# Interface edits in a nanobody designed against OtaY

The target was the probable cyclase OtaY from Aspergillus niger.

Target sequence: MDLKSRAETFLTTIVNRRETASIEHYLHPDAQFKHNDLPSMSTAELLAFWPQVLDESPDFRVQILATIAEGLRVWVYSRVEGRLGKGVMDDVHMLEFDGNGLLIRSRGIQREVVEEMEK

Starting nanobody sequence: QVQLVESGGGLVQAGGSLRLSCAASGFTSSNSAEAWFRRAPGKEREFVAYISWNDRSIEYTDSVKGRFTISRDHAKNTVSLQMNSLRPEDTAVYYCAKVLYSFLFGSDYWGQGTRVTVSA

The target site comprised a hydrophobic pocket between helices and strands, including Phe10, Leu11, Trp50 and Phe60, and neighbouring loops around Leu38 and Leu84. Numbering is sequential along each chain. All structures and effects were computed, not measured, with each prediction assessed at the binding interface. Each design was made from, and compared with, the best one so far, called the parent sequence.

## CDR3 and the pocket

Editing binder aspartate 108 to isoleucine, in CDR3, was predicted to impair binding. The aspartate had hydrogen-bonded to target Asn36 and made a backbone hydrogen bond with Lys86. Isoleucine has no polar side-chain group, but the new complex could not be modelled reliably, leaving the cause uncertain.

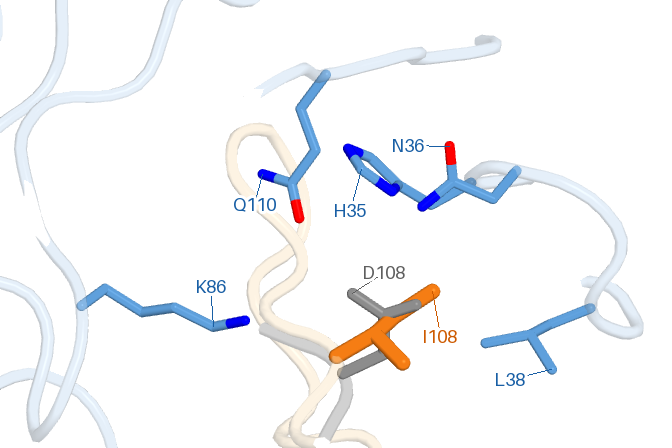
Binder aspartate 108 (old side chain, gray) to isoleucine (new, orange), with target His35, Asn36 and Lys86 (blue). Dashes in these pictures mark polar contacts in a single prediction; a bond that most other predictions lack is treated as absent in the text.

Changing binder leucine 104 to glutamate probably had a negative predicted effect. Leucine had rested against target His93 and Leu95. Glutamate hydrogen-bonded to target His93 and Ser106 but lost Leu95, and these bonds may not have repaid the cost of burying a charge.

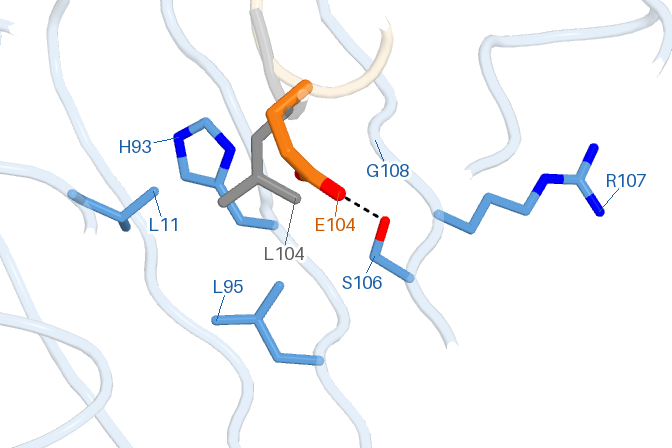
Binder leucine 104 to glutamate, with target His93, Leu95 and Ser106.

With binder serine 102 changed to isoleucine, the design came out far ahead in the prediction. Serine had only grazed target Val53 and Phe60, whereas isoleucine packed against them and against Trp50 and Leu54. The larger nonpolar side chain appeared to fill unused hydrophobic space. This design became the parent sequence.

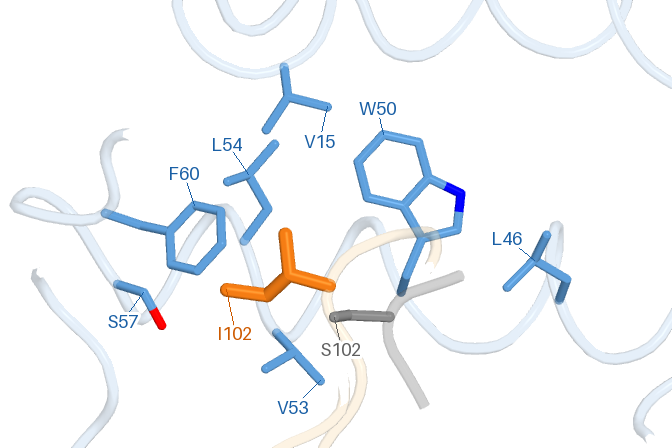
Binder serine 102 to isoleucine, with target Trp50, Val53, Leu54 and Phe60.

## The rim around target Pro39 and Met41

The CDR2 edit of tyrosine 50 to tryptophan left predicted affinity about the same. The larger ring kept the contact with target Pro39 and also lay against Leu38, suggesting that this loop accommodated either aromatic residue. Tyrosine was retained.

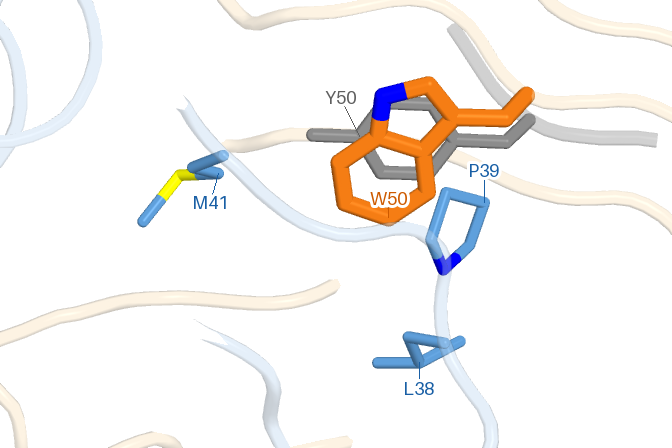
Binder tyrosine 50 to tryptophan, with target Leu38, Pro39 and Met41.

When CDR3 tyrosine 101 was changed to isoleucine, predicted affinity fell sharply. Isoleucine still touched target Met41 and Phe49 but no longer reached His35, and binder Asn31 lost its hydrogen bonds to target Phe49 and Gln52. The tyrosine ring may have both spanned the rim and helped position CDR1.

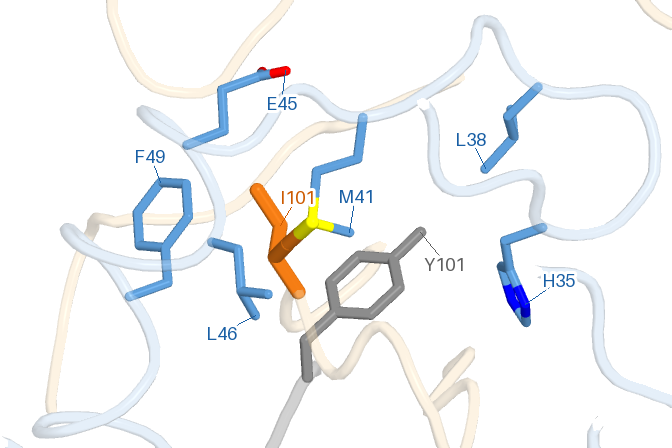
Binder tyrosine 101 to isoleucine, with target His35, Met41 and Phe49.

## The strand side of the pocket

Editing binder phenylalanine 105 to asparagine was expected to hurt binding. The ring had contacted target Leu11, Phe60, Val62, Val80 and His93. Asparagine kept Phe60 and hydrogen-bonded to target Asp91 and His93, which apparently did not make up for the lost hydrophobic packing.

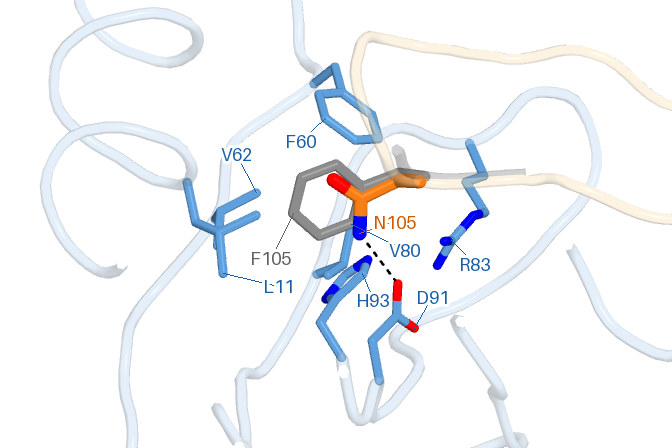
Binder phenylalanine 105 to asparagine, with target Phe60, Val62, Val80, Asp91 and His93.

For binder glycine 106 to serine, the predicted effect was slightly negative. Serine preserved the backbone hydrogen bonds to target Arg83 and Gln110 and added bonds to His35 and Gln110. However, binder Ile102 lost contact with target Trp50, so making room for a side chain may have nudged the loop.

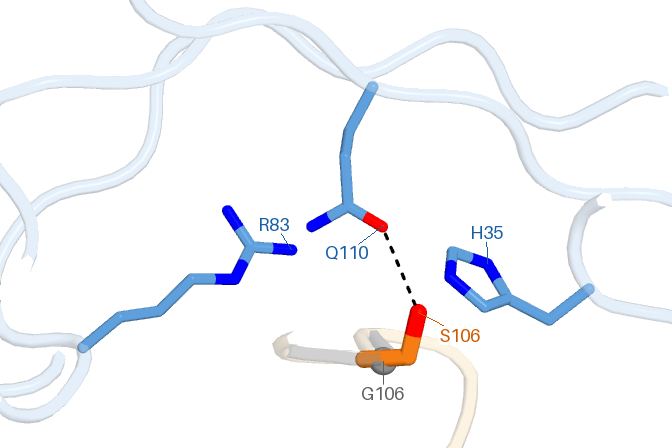
Binder glycine 106 to serine, with target His35, Arg83 and Gln110.

## CDR2 and CDR3 across the site

A design combining serine 57 to asparagine in CDR2 with tyrosine 109 to tryptophan in CDR3 came out behind in the prediction. Asparagine preserved the hydrogen bond to target Glu45. Tryptophan lay against target Gly85 and Lys86 but gave up the tyrosine's packing with Leu84 and its hydrogen bond to that residue's backbone. This loss was a plausible cause, although neither edit was tested alone.

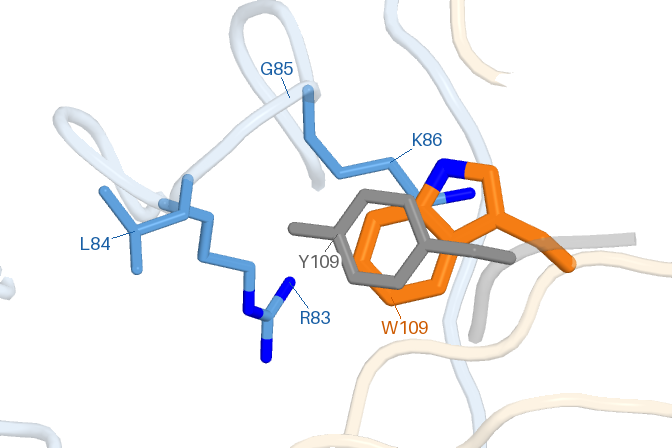
Binder tyrosine 109 to tryptophan, with target Leu84, Gly85 and Lys86.

Together, tryptophan 53 to alanine in CDR2 and valine 99 to threonine in CDR3 were predicted to improve binding slightly. Alanine still touched target Phe49 but not Ala48, while threonine, similar in shape to valine, stayed against target Leu38. The bulky tryptophan thus seemed dispensable, but the contacts did not explain the gain. Both edits entered the parent sequence.

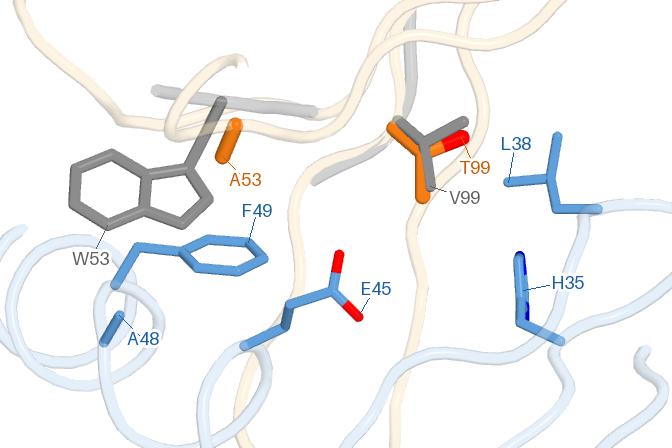
Binder tryptophan 53 to alanine and valine 99 to threonine, with target Leu38, Ala48 and Phe49.

Pairing isoleucine 102 to tyrosine with phenylalanine 103 to tyrosine, both in CDR3, had a large negative predicted effect. The nanobody shifted on the target, and its residue 102 left the patch around target Trp50 and Phe60 for the rim at Leu38, Ser40 and Met41. Binder Tyr103 kept target Phe10, Leu46 and Trp50 but lost Leu11, Val15 and Ile23. The pocket may have been unable to hold both larger, more polar side chains.

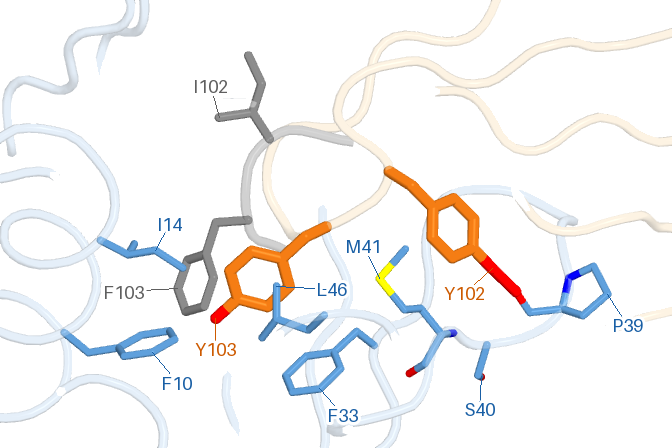
Binder isoleucine 102 and phenylalanine 103 to tyrosines, with the old binder overlaid on the new pose, beside target Phe10, Pro39, Met41 and Leu46.

## CDR1 and the flanks of CDR3

Changing CDR1 serine 29 to valine was predicted to be roughly neutral. A hydrogen bond to target Glu56 gave way to packing against Val53 and Glu56, apparently an even exchange. The edit was not kept.

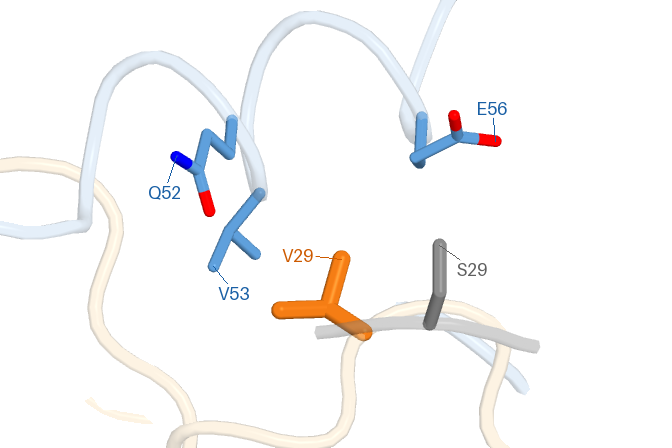
Binder serine 29 to valine, with target Gln52, Val53 and Glu56.

The design with binder leucine 104 changed to serine and tyrosine 109 to tryptophan came out far behind in the prediction. In the parent sequence, the leucine contacted target Phe33, Leu46 and His93, and the tyrosine contacted Leu84 and Lys86. No dependable placement emerged for the edited nanobody. Disturbing the pocket and rim together could account for this, but the contribution of each edit was unresolved.

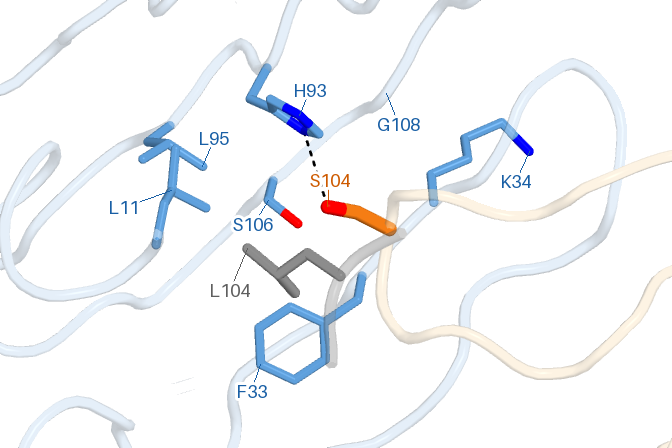
Binder leucine 104 to serine, with target Phe33, His93 and Leu95.

With the edit of binder aspartate 108 to glutamine, predicted affinity fell. Glutamine maintained the bonds to target Asn36 and Lys86 but lost the hydrogen bond and packing with His35. Taken with the earlier isoleucine result, this suggested a preference for a short, charged side chain that polarity alone did not satisfy.

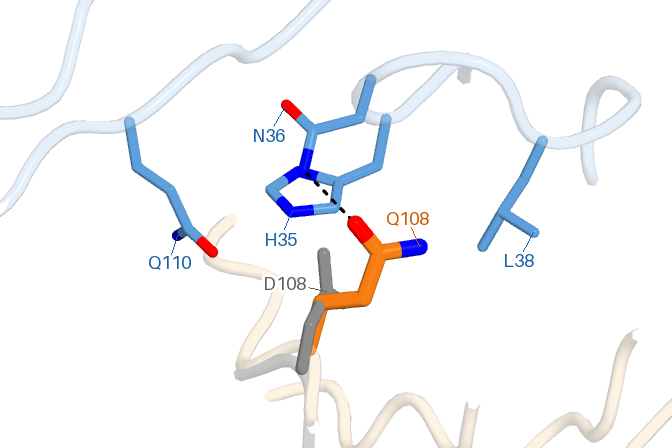
Binder aspartate 108 to glutamine, with target His35 and Asn36.

In CDR1, threonine 28 to arginine together with serine 29 to histidine came out about level in the prediction. Arginine leaned on target Glu56, which threonine had scarcely reached, while histidine traded the serine's bond to Glu56 for a backbone hydrogen bond with target Gln52. This edge seemed tolerant of varied chemistry, and neither edit was carried forward.

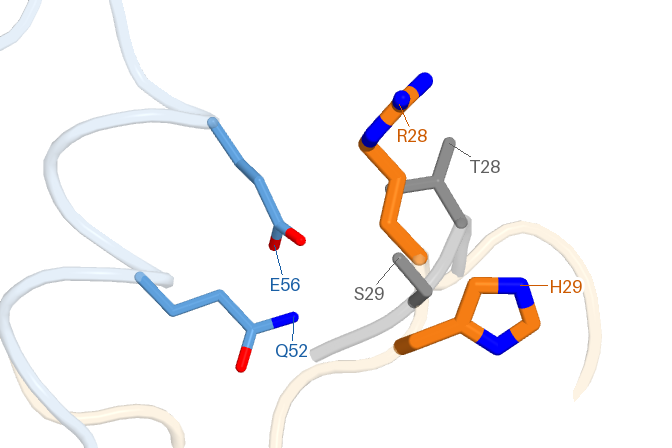
Binder threonine 28 to arginine and serine 29 to histidine, with target Gln52 and Glu56.

Editing threonine 99 to glutamine, at the base of CDR3, was expected to hurt slightly. Glutamine kept the contact with target Leu38 and added a hydrogen bond to the His35 backbone, but binder Leu104 lost contact with target Leu46. The longer side chain may have altered how the loop sat in the pocket.

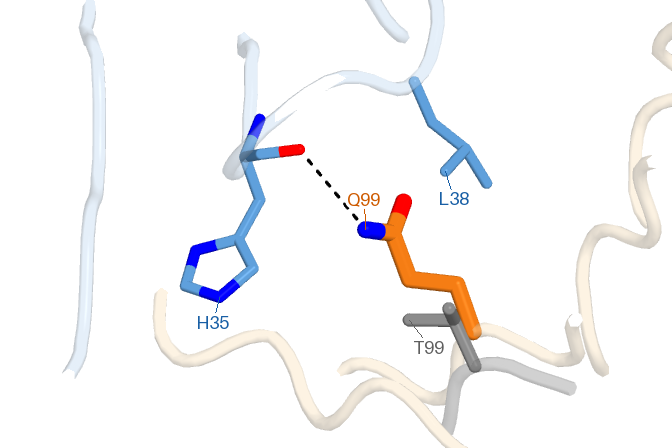
Binder threonine 99 to glutamine, with target His35 and Leu38.

## The helical wall of the pocket

Combining tyrosine 50 to valine in CDR2 with phenylalanine 103 to valine in CDR3 was predicted to impair binding. Binder Val50 kept target Pro39 but lost Leu38. Binder Val103 kept target Phe10, Val15 and Trp50 but lost Leu11, Ile23 and Leu46. Either shortened side chain, or both, could have left the interface underfilled.

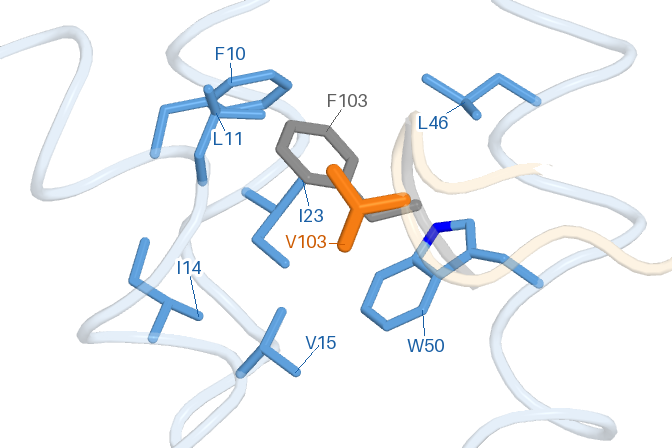
Binder phenylalanine 103 to valine, with target Phe10, Leu11, Val15, Ile23 and Trp50.

Made alone, the edit of binder phenylalanine 103 to tyrosine had a negative predicted effect. The ring kept target Ile23 and Trp50 but exchanged Phe10, Leu11, Val15 and Leu46 for Ile14 and Leu54. The added hydroxyl was probably a poor match for these nonpolar surroundings and displaced the ring.

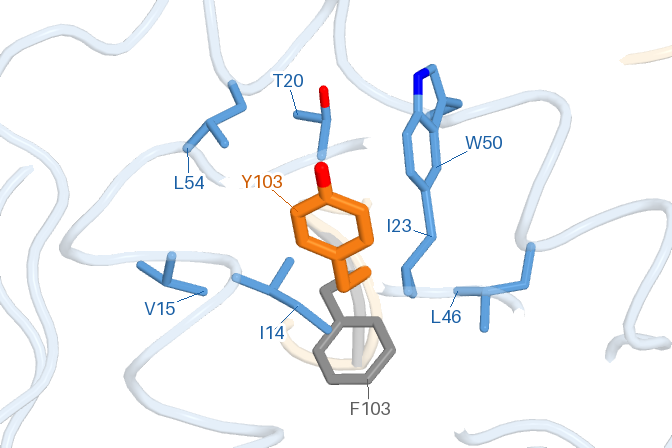
Binder phenylalanine 103 to tyrosine, with target Ile14, Ile23, Trp50 and Leu54.

When binder phenylalanine 103 was changed to methionine, predicted affinity rose slightly. Methionine retained target Phe10, Leu11, Val15, Ile23 and Trp50 while losing Leu46, and binder Leu104 gained contact with target Phe10. A long, flexible, nonpolar side chain may have fitted the wall more easily than a rigid ring. The edit was kept.

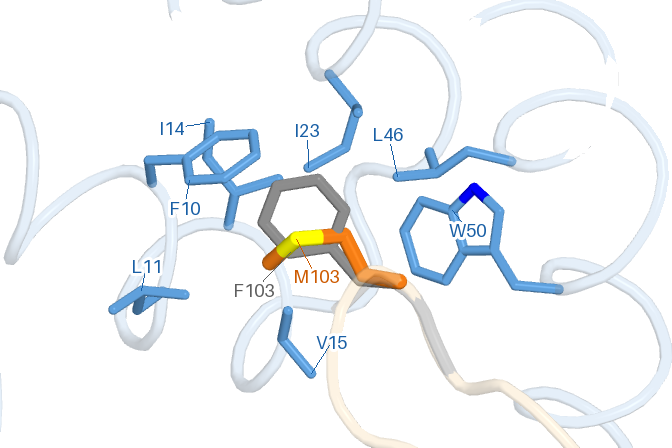
Binder phenylalanine 103 to methionine, with target Phe10, Leu11, Val15, Ile23 and Trp50.

## The complete interface

The best design carried tryptophan 53 to alanine, valine 99 to threonine, serine 102 to isoleucine and phenylalanine 103 to methionine. It came out far ahead of the starting nanobody in the prediction, and its interface was modelled with confidence.

Final sequence: QVQLVESGGGLVQAGGSLRLSCAASGFTSSNSAEAWFRRAPGKEREFVAYISANDRSIEYTDSVKGRFTISRDHAKNTVSLQMNSLRPEDTAVYYCAKTLYIMLFGSDYWGQGTRVTVSA

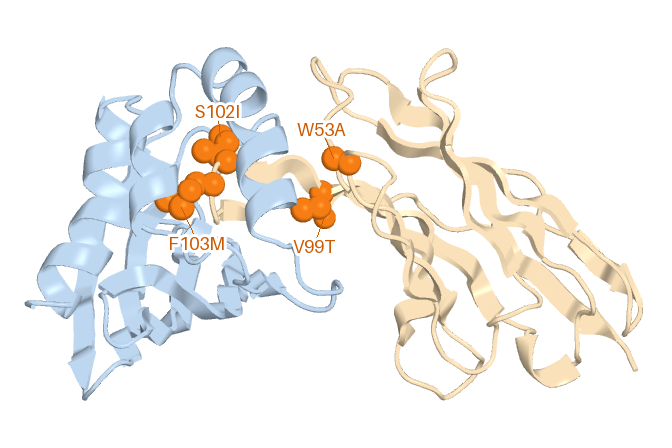
The whole final complex, with the target pale blue, the binder pale orange and side chains that differ from the start as orange spheres.

The predictions favored a binder that filled the pocket with nonpolar side chains at CDR3 positions 102 to 105. Binder Ile102, against target Trp50, Val53, Leu54 and Phe60, gave the largest gain. Beside it, the preferred residues were a flexible methionine at 103, leucine at 104 and phenylalanine at 105.

Around this core, the predictions favored an aromatic Tyr101 and a short, acidic Asp108 on the binder, both reaching target His35, with glycine at 106 and a compact residue at 99. Binder Tyr109 appeared worth keeping against target Leu84, although it was replaced only alongside other edits. Binder positions 28 and 29 tolerated varied side chains, position 50 accepted either tyrosine or tryptophan, and position 53 did not appear to need bulk.

The predictions argued against polar or charged groups in the hydrophobic core, and against trading its packing for hydrogen bonds. Several designs gained such bonds and still came out behind, suggesting that close nonpolar fit mattered more at this site.